# Mutational trials of a nanobody against ribosomal protein bS6

The nanobody covered the β-sheet face of small ribosomal subunit protein bS6, along with an adjacent helix and the C-terminal tail. All structures and binding outcomes described here were predicted by computation, and none was measured.

Target sequence: MRKYELMYIVNPSLDDATRGALIENLHGILTNNGATLVSVDEWGLRDLAYEIKDLTKGYYVVTTFTSAEEAALNEFDRLARINKDVVRHMIVRLDEQN

Starting nanobody: QVQLQESGGGLVQPGGSLRLSCAASGFTFSDYNMYWVRQAPGEGREWVSVILADSFLTYYADSVKGRFTIARDNVKNTLYLLMDSLKSDDTAVYYCAAVAADWTARVQRLHWGQGTQVTVSS

Predicted structure:
């Protein structure tokens, strides 16, 4: 099992219900493709370092998960890139040393 | 080549304080997200804190929130962790880690330092 950190930024204009549903859907991509969630940390509304897609703020979520295979990572990356409410995402592998 | 070297660990009593430093070289320090990660004996690595490159946005694991402070000095290429109110559960090897703040990459790997030992014992 490999451990990953996913950081993603969602559209800050979503209401709480819509944002919650989006977050559940995004995490479902991981779990439906063989990942196990370890933690979910909603950092909440934050200023962006620079304007992205005409936004100066974003809602940050950091999710730690484990997966034996890369299917979850690949499918998340694919779907996040085409979702207009996902501003940015980054997946970092945590369990490897230099 | 990314190089990270931690220092400042040691033996401290419960309730004490330490400041860890991580000297960075071989990359543009200001373009990297920086992490502190710890590993207690017989356990996996536990994420402690992160400080983002451009925004200096910081975040902490619940276990250290309010007690630890992450900071970076982009002039000196140094990452810090100020640890207050230390508990025996904080005993671990503390690693500095770095990843480029590149939101276009699909998956990235952390670059790790060698670690510095913190021991909290009465």
């Amino acid at each position: 099992m490999r451990k990953y950190e996913l950081m993603y930024i969602v559209n800050p204009s979503l209401d709480d219900a819509t944002r919650g549903a989006l977050i559940e859907n995004l995490h479902g991509i991981l779990t439906n493709n063989g990942a196990t969630l370890v933690s979910v940390d909603e950092w909440g509304l934050r200023d962006l370092a620079y304007e992205i897609k005409d936004l100066t703020k974003g809602y940050y979520v950091v999710t730690t998960f484990t997966s034996a295979e890369e299917a979850a990572l690949n499918e998340f990356d694919r779907l996040a890139r085409i979702n207009k409410d996902v501003v940015r995402h980054m997946i970092v592998r945590l369990d490897e040393q230099n | 080549q990314v190089q990270l070297q931690e220092s400042g660990g040691g033996l401290v009593q419960p309730g004490g304080s330490l400041r860890l430093s991580c000297a960075a070289s071989g990359f543009t320090f200001s373009d990297y997200n920086m992490y502190w990660v710890r590993q207690a004996p017989g356990e996996g690595r536990e994420w402690v804190s992160v400080i983002l490159a451009d925004s200096f946005l910081t975040y902490y694991a619940d276990s250290v929130k309010g007690r630890f402070t992450i900071a970076r000095d982009n002039v000196k290429n140094t990452l810090y962790l100020l640890m207050d109110s230390l508990k025996s559960d904080d005993t671990a090897v503390y690693y500095c880690a770095a990843v480029a703040a590149d939101w276009t990459a699909r998956v990235q790997r952390l670059h790790w330092g060698q670690g510095t030992q913190v021991t909290v014992s009465s």

Residues were numbered sequentially along each chain, not by an antibody scheme. In the starting model, the binder's CDR2 lay against target Trp43, while CDR3 followed the target's last strand, Arg88 to Arg93. Each trial mutated the best design so far, termed the reference.

Trial 1. The Ser55Gly/Tyr59Ile/Asp102Tyr mutations were predicted to compromise affinity severely. Binder Tyr59 had rested against target Asp41 and Trp43, whereas the other two positions made only marginal contact. The variant could not be placed reliably on the target, and no single mutation could be blamed.

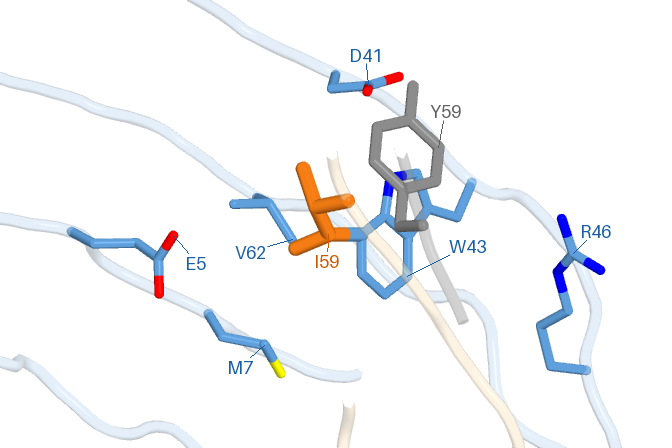
Tyr59Ile near target Asp41, Trp43 and Arg46, with the old side chain gray, the new one orange and target residues blue. Dashes in these pictures mark polar contacts in a single prediction; a bond that most other predictions lack is treated as absent in the text.

Trial 2. Within the binder, Leu57Glu greatly decreased predicted affinity. The CDR2 leucine had packed against target Trp43, Arg46 and Tyr60, and the variant gave no dependable complex. A carboxylate was probably costly to bury among aromatic rings, even with an arginine nearby.

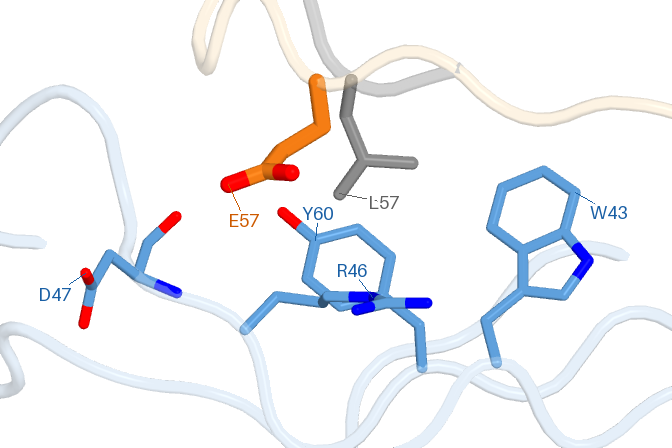
Leu57Glu beside target Trp43, Arg46 and Tyr60.

Trial 3. The Asp102Gly/Trp103Ser change seemed to hurt predicted binding badly. Trp103 of CDR3 had covered a largely nonpolar patch formed by target Met7, Ile9, Arg88, His89 and Met90, while binder Asp102 only grazed that patch. No convincing binding mode remained, perhaps because lost packing was compounded by a more flexible loop.

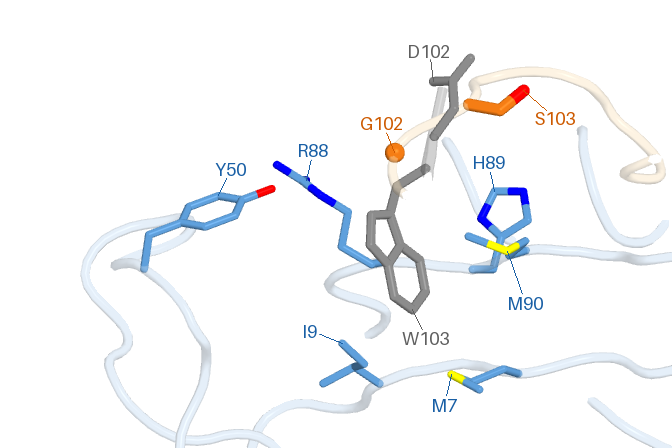
Asp102Gly/Trp103Ser superposed on the earlier pose, with target Met7, Ile9, Arg88 and Met90.

Trial 4. Asp54Val was predicted to give a poorer binder than the reference. The CDR2 aspartate had lain at the fringe of target Ala49 and Tyr50, and valine packed against the tyrosine. This added contact did not explain the loss.

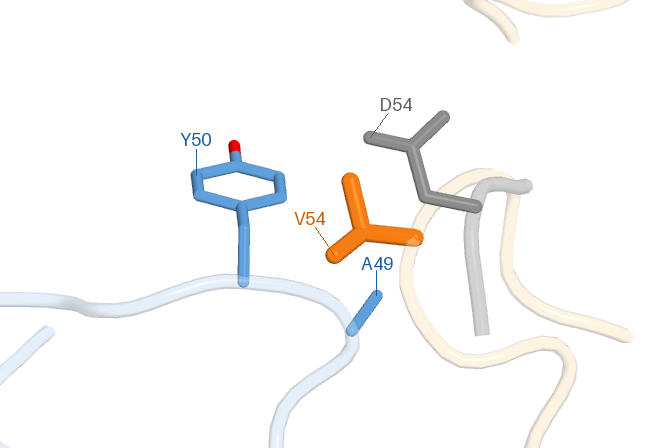
Asp54Val beside target Ala49 and Tyr50.

Trial 5. Trp103Ser, placed alone in the reference, appeared unfavorable to predicted binding. Serine kept no stable hold on the target, and binder Leu57, Val99 and Leu110 lost packing against target Trp43, Val92 and Leu94, respectively. New contacts with target Arg88 and Asn74 did not compensate, so the indole probably anchored the wider interface. The loss was milder than in trial 3, suggesting that Asp102Gly had added to the damage there.

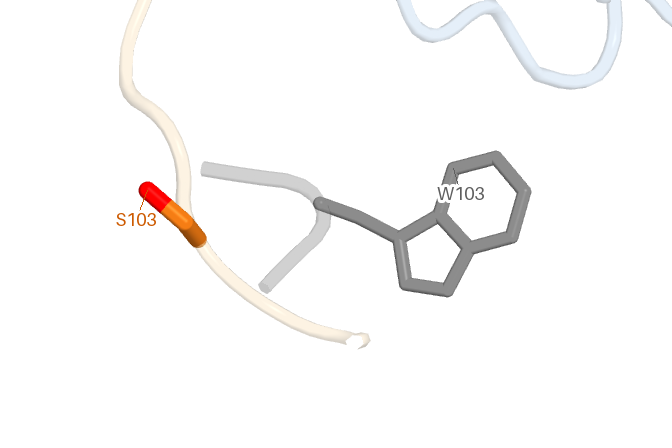
Trp103Ser, with the old binder superposed on the new pose.

Trial 6. The Asp54Phe mutation spared predicted affinity and was not carried forward. Phenylalanine merely brushed target Ala49. Since the charge at binder position 54 was dispensable, the earlier penalty may have reflected valine's β-branched shape.

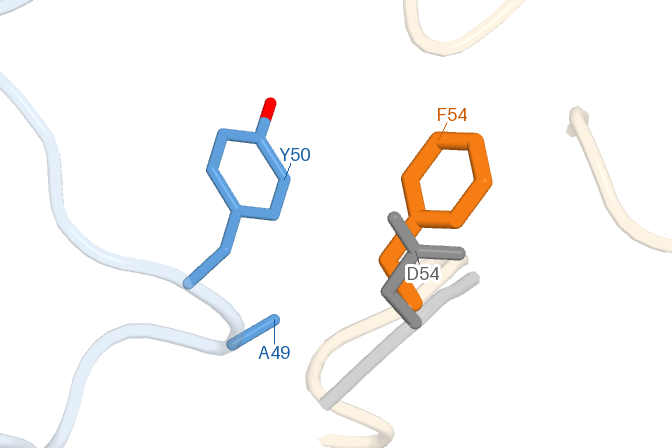
Asp54Phe beside target Ala49 and Tyr50.

Trial 7. Within CDR3, Val99Ile/Ala101Phe sharply decreased predicted affinity. Binder Val99 had packed against target Val92, and binder Ala101 had just reached target Met90. The variant had no reliable placement, possibly because the enlarged side chains lacked room against the strand.

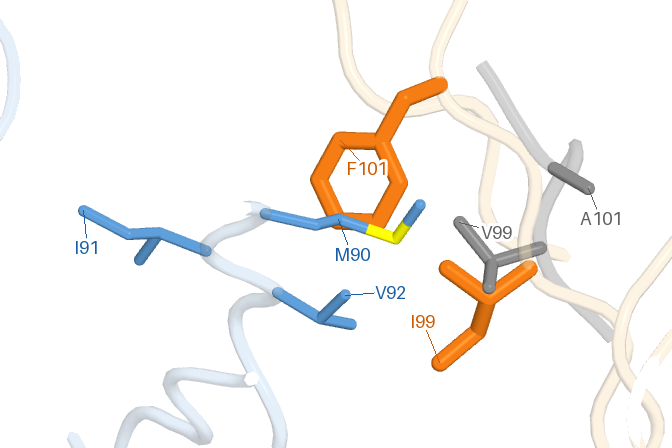
Val99Ile/Ala101Phe superposed on the earlier pose, with target Met90, Ile91 and Val92.

Trial 8. The Asn33His/Leu57Ile/Tyr59Arg change seemed to do little to predicted binding, and the reference stood. The CDR1 histidine gained packing against target Met90, and isoleucine preserved the leucine's contacts. Binder Arg59 stayed against target Trp43 and formed a salt bridge with target Asp41, but also approached target Arg46, where repulsion may have offset the gains.

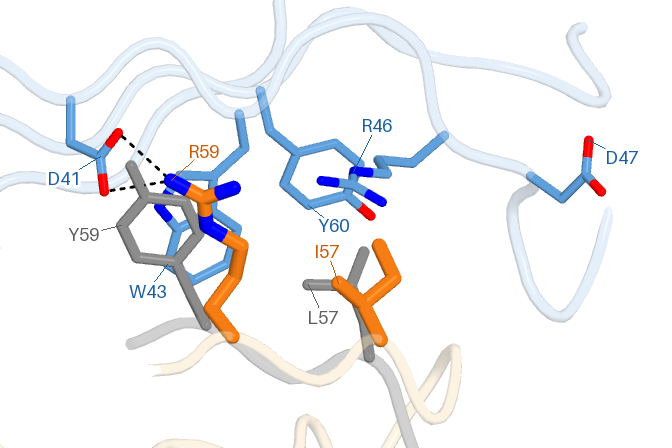
Leu57Ile/Tyr59Arg with target Asp41, Trp43, Arg46 and Tyr60.

Trial 9. Arg106Asn/Arg109Tyr/Leu110Met was predicted to give a better binder and became the reference. Binder Tyr109 traded the arginine's salt bridge with target Glu96 for a hydrogen bond to target Arg93 and packing along target Arg93, Glu96 and Gln97. Binder Met110 kept contact with target Val92 and Leu94 and added a backbone hydrogen bond with target Arg93, while framework Trp112 bonded to the backbone of target Leu94. Closer pairing with the strand and tail plausibly outweighed the contacts lost between binder position 106 and target Asp77, and between binder Thr104 and target Arg81. No mutation could be credited individually.

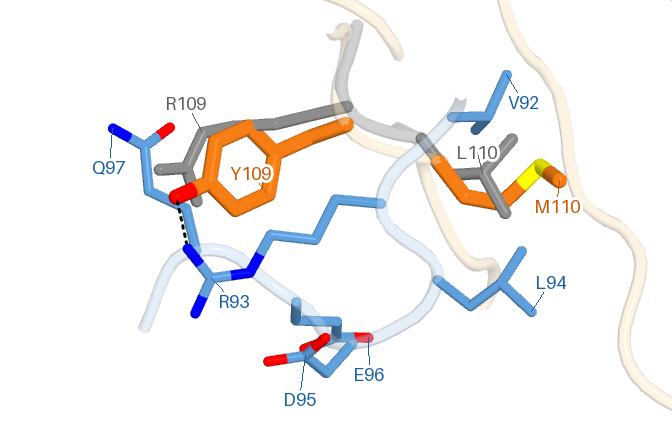
Arg109Tyr/Leu110Met along target Val92 to Gln97.

Trial 10. Val107Trp, placed in the new reference, appeared favorable to predicted binding and was retained. Like valine, the tryptophan contacted target Leu73, Ile91 and Arg93, although contact with target Tyr4 lapsed. The larger ring probably filled the space between helix and strand more fully. Elsewhere, binder Tyr59 and Thr104 gained hydrogen bonds to target Asp41 and Arg81, respectively, and binder Leu52 lost packing against target Trp43.

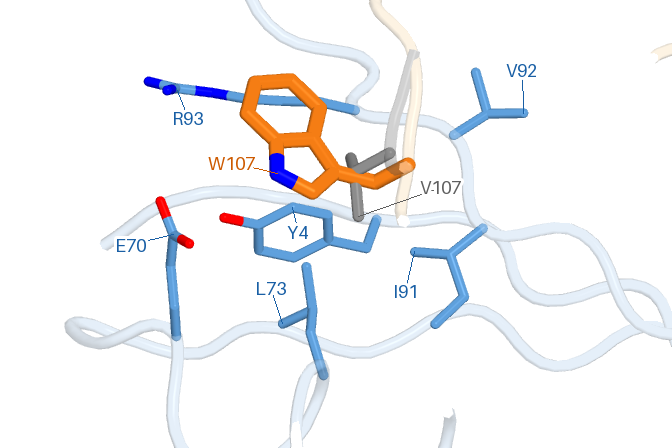
Val107Trp among target Tyr4, Leu73, Ile91 and Arg93.

Trial 11. The Phe56Trp/Asn106Arg mutations boosted predicted affinity and were carried forward. The restored binder Arg106 lay against target Leu73 and Asp77, on a helix that asparagine had scarcely reached. Binder Trp56 gave up the phenylalanine's contact with target Ala49. A long, basic side chain beside the acidic helix was thus the likelier source of the gain, though neither mutation was tested alone.

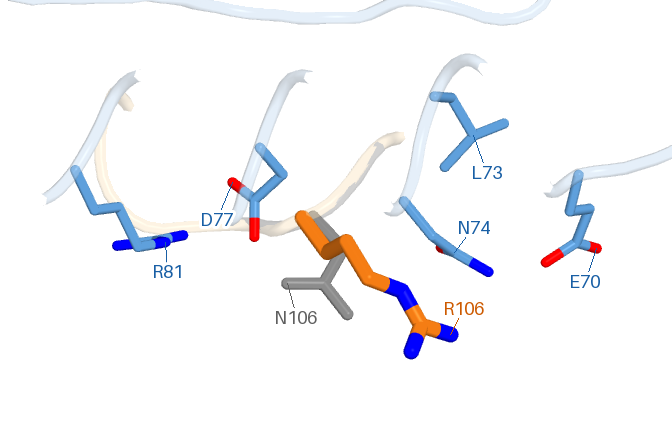
Asn106Arg facing target Leu73, Asn74, Asp77 and Arg81.

Trial 12. Within the binder, Val99Gly/Tyr109His greatly decreased predicted affinity. No trustworthy complex was obtained. Glycine removed the side chain that had met target Val92, and histidine may have been too short to reproduce the tyrosine's contacts with target Arg93 and the tail.

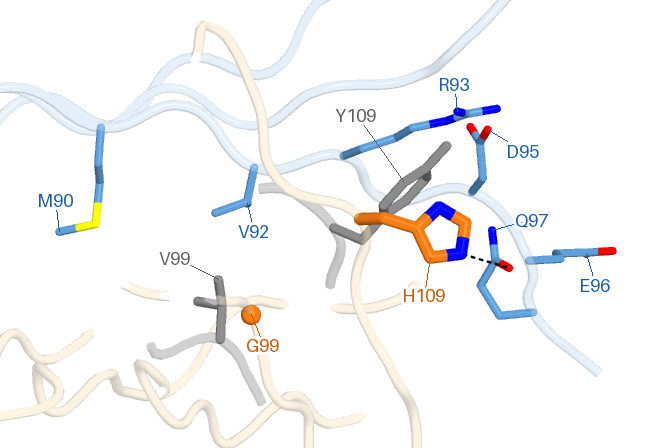
Val99Gly/Tyr109His with target Val92, Arg93, Glu96 and Gln97.

Trial 13. The Tyr59Met/Ala101Ile/Trp103Gln change seemed to hurt predicted binding severely. Binder Met59 still lay on target Trp43, and binder Ile101 remained marginal. Binder Gln103 contacted target Arg81 and Arg88 but abandoned target Met7, Ile9, His89 and Met90. Given trial 5, uncovering this patch was the probable main cause, and a new salt bridge from binder Asp54 to target Arg88 did not make up for it.

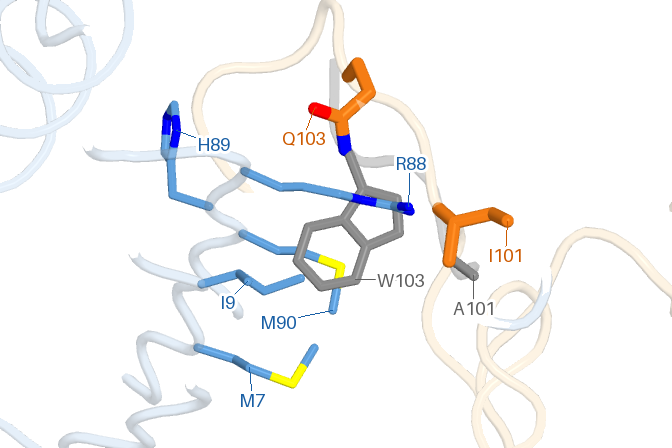
Ala101Ile/Trp103Gln with target Met7, Ile9, Arg88, His89 and Met90.

Trial 14. Ala101Val/Arg106Glu/Trp107Tyr was predicted to give a far poorer binder than the reference. Binder Tyr107 kept the tryptophan's partners and Val101 hardly engaged the target, but Glu106 brought a negative charge close to target Asp77. Binder Trp103 also lost contact with target Met7 and Ile9. Both repulsion and disturbed packing may have contributed.

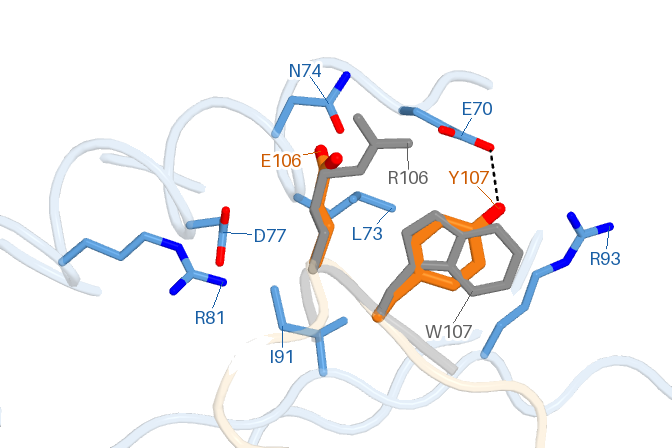
Arg106Glu/Trp107Tyr with target Leu73, Asp77, Ile91 and Arg93.

Trial 15. Thr104Asp/Tyr109Arg, placed in the reference, appeared strongly unfavorable to predicted binding. Binder Asp104 kept the backbone hydrogen bond to target Arg81. Binder Arg109, however, only skimmed target Arg93 and Gln97 without recovering its original salt bridge, and binder Trp112 lost its bond to target Leu94. This supported a role for the tyrosine, although a penalty from the aspartate could not be excluded.

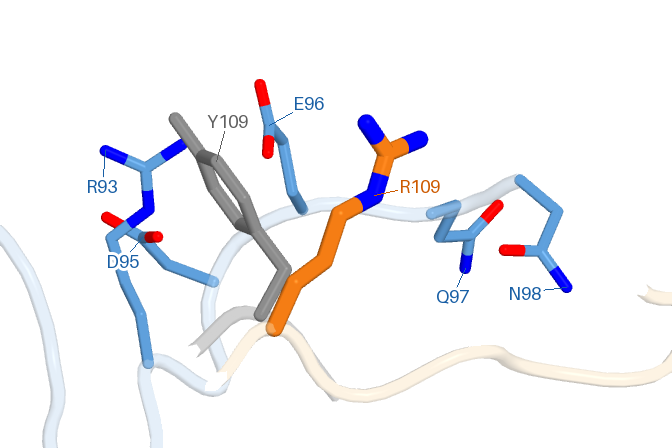
Tyr109Arg beside target Arg93, Glu96 and Gln97.

Trial 16. The Val99Ile mutation compromised predicted affinity. Isoleucine still met target Val92, but Tyr35 of CDR1 lost its packing against target Glu5. The extra methyl group may have displaced neighbors in an already snug site.

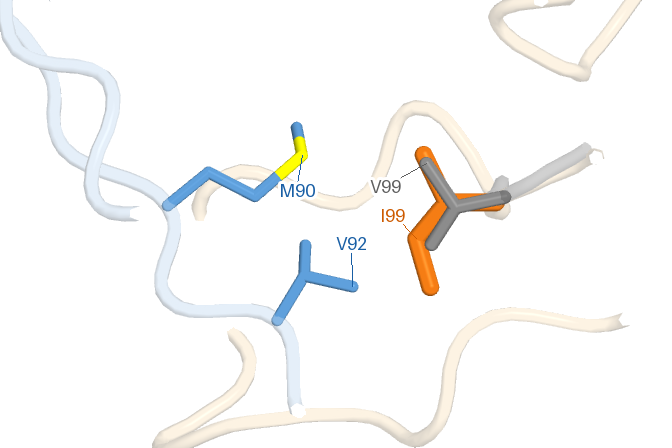
Val99Ile beside target Met90 and Val92.

The best design was that of trial 11, which differed from the start by Phe56Trp/Val107Trp/Arg109Tyr/Leu110Met. It was predicted to bind far better than the starting nanobody, through a confidently modelled interface.

Final nanobody: QVQLQESGGGLVQPGGSLRLSCAASGFTFSDYNMYWVRQAPGEGREWVSVILADSWLTYYADSVKGRFTIARDNVKNTLYLLMDSLKSDDTAVYYCAAVAADWTARWQYMHWGQGTQVTVSS

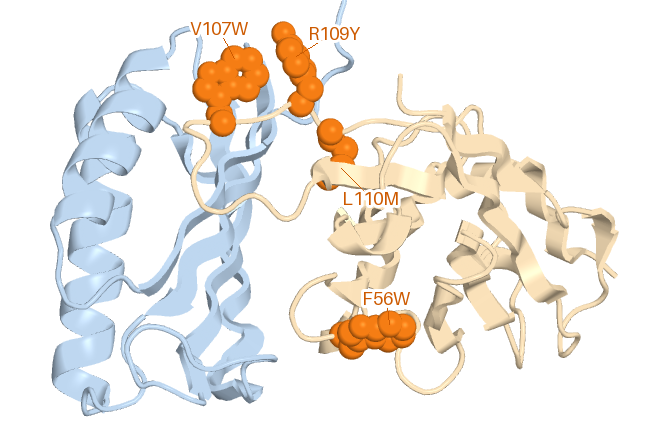
The final complex, with the target pale blue, the binder pale orange and side chains that differ from the start as orange spheres.

Overall, the predictions favored a CDR3 that paired its backbone with the target's last strand through Gln108 and Met110 and flanked it with aromatic side chains. These were binder Trp103 over target Met7, Ile9 and Met90, binder Trp107 between target Leu73 and Ile91, and binder Tyr109 along target Arg93 and the tail. They also favored valine at binder position 99, leucine or isoleucine at 57 against target Trp43, and arginine at 106 beside target Asp77, although the evidence for positions 106, 109 and 110 came only from combined mutations. They disfavored smaller polar residues at binder position 103, acidic residues at 57 and probably 106, valine at 54, and extra bulk at 99.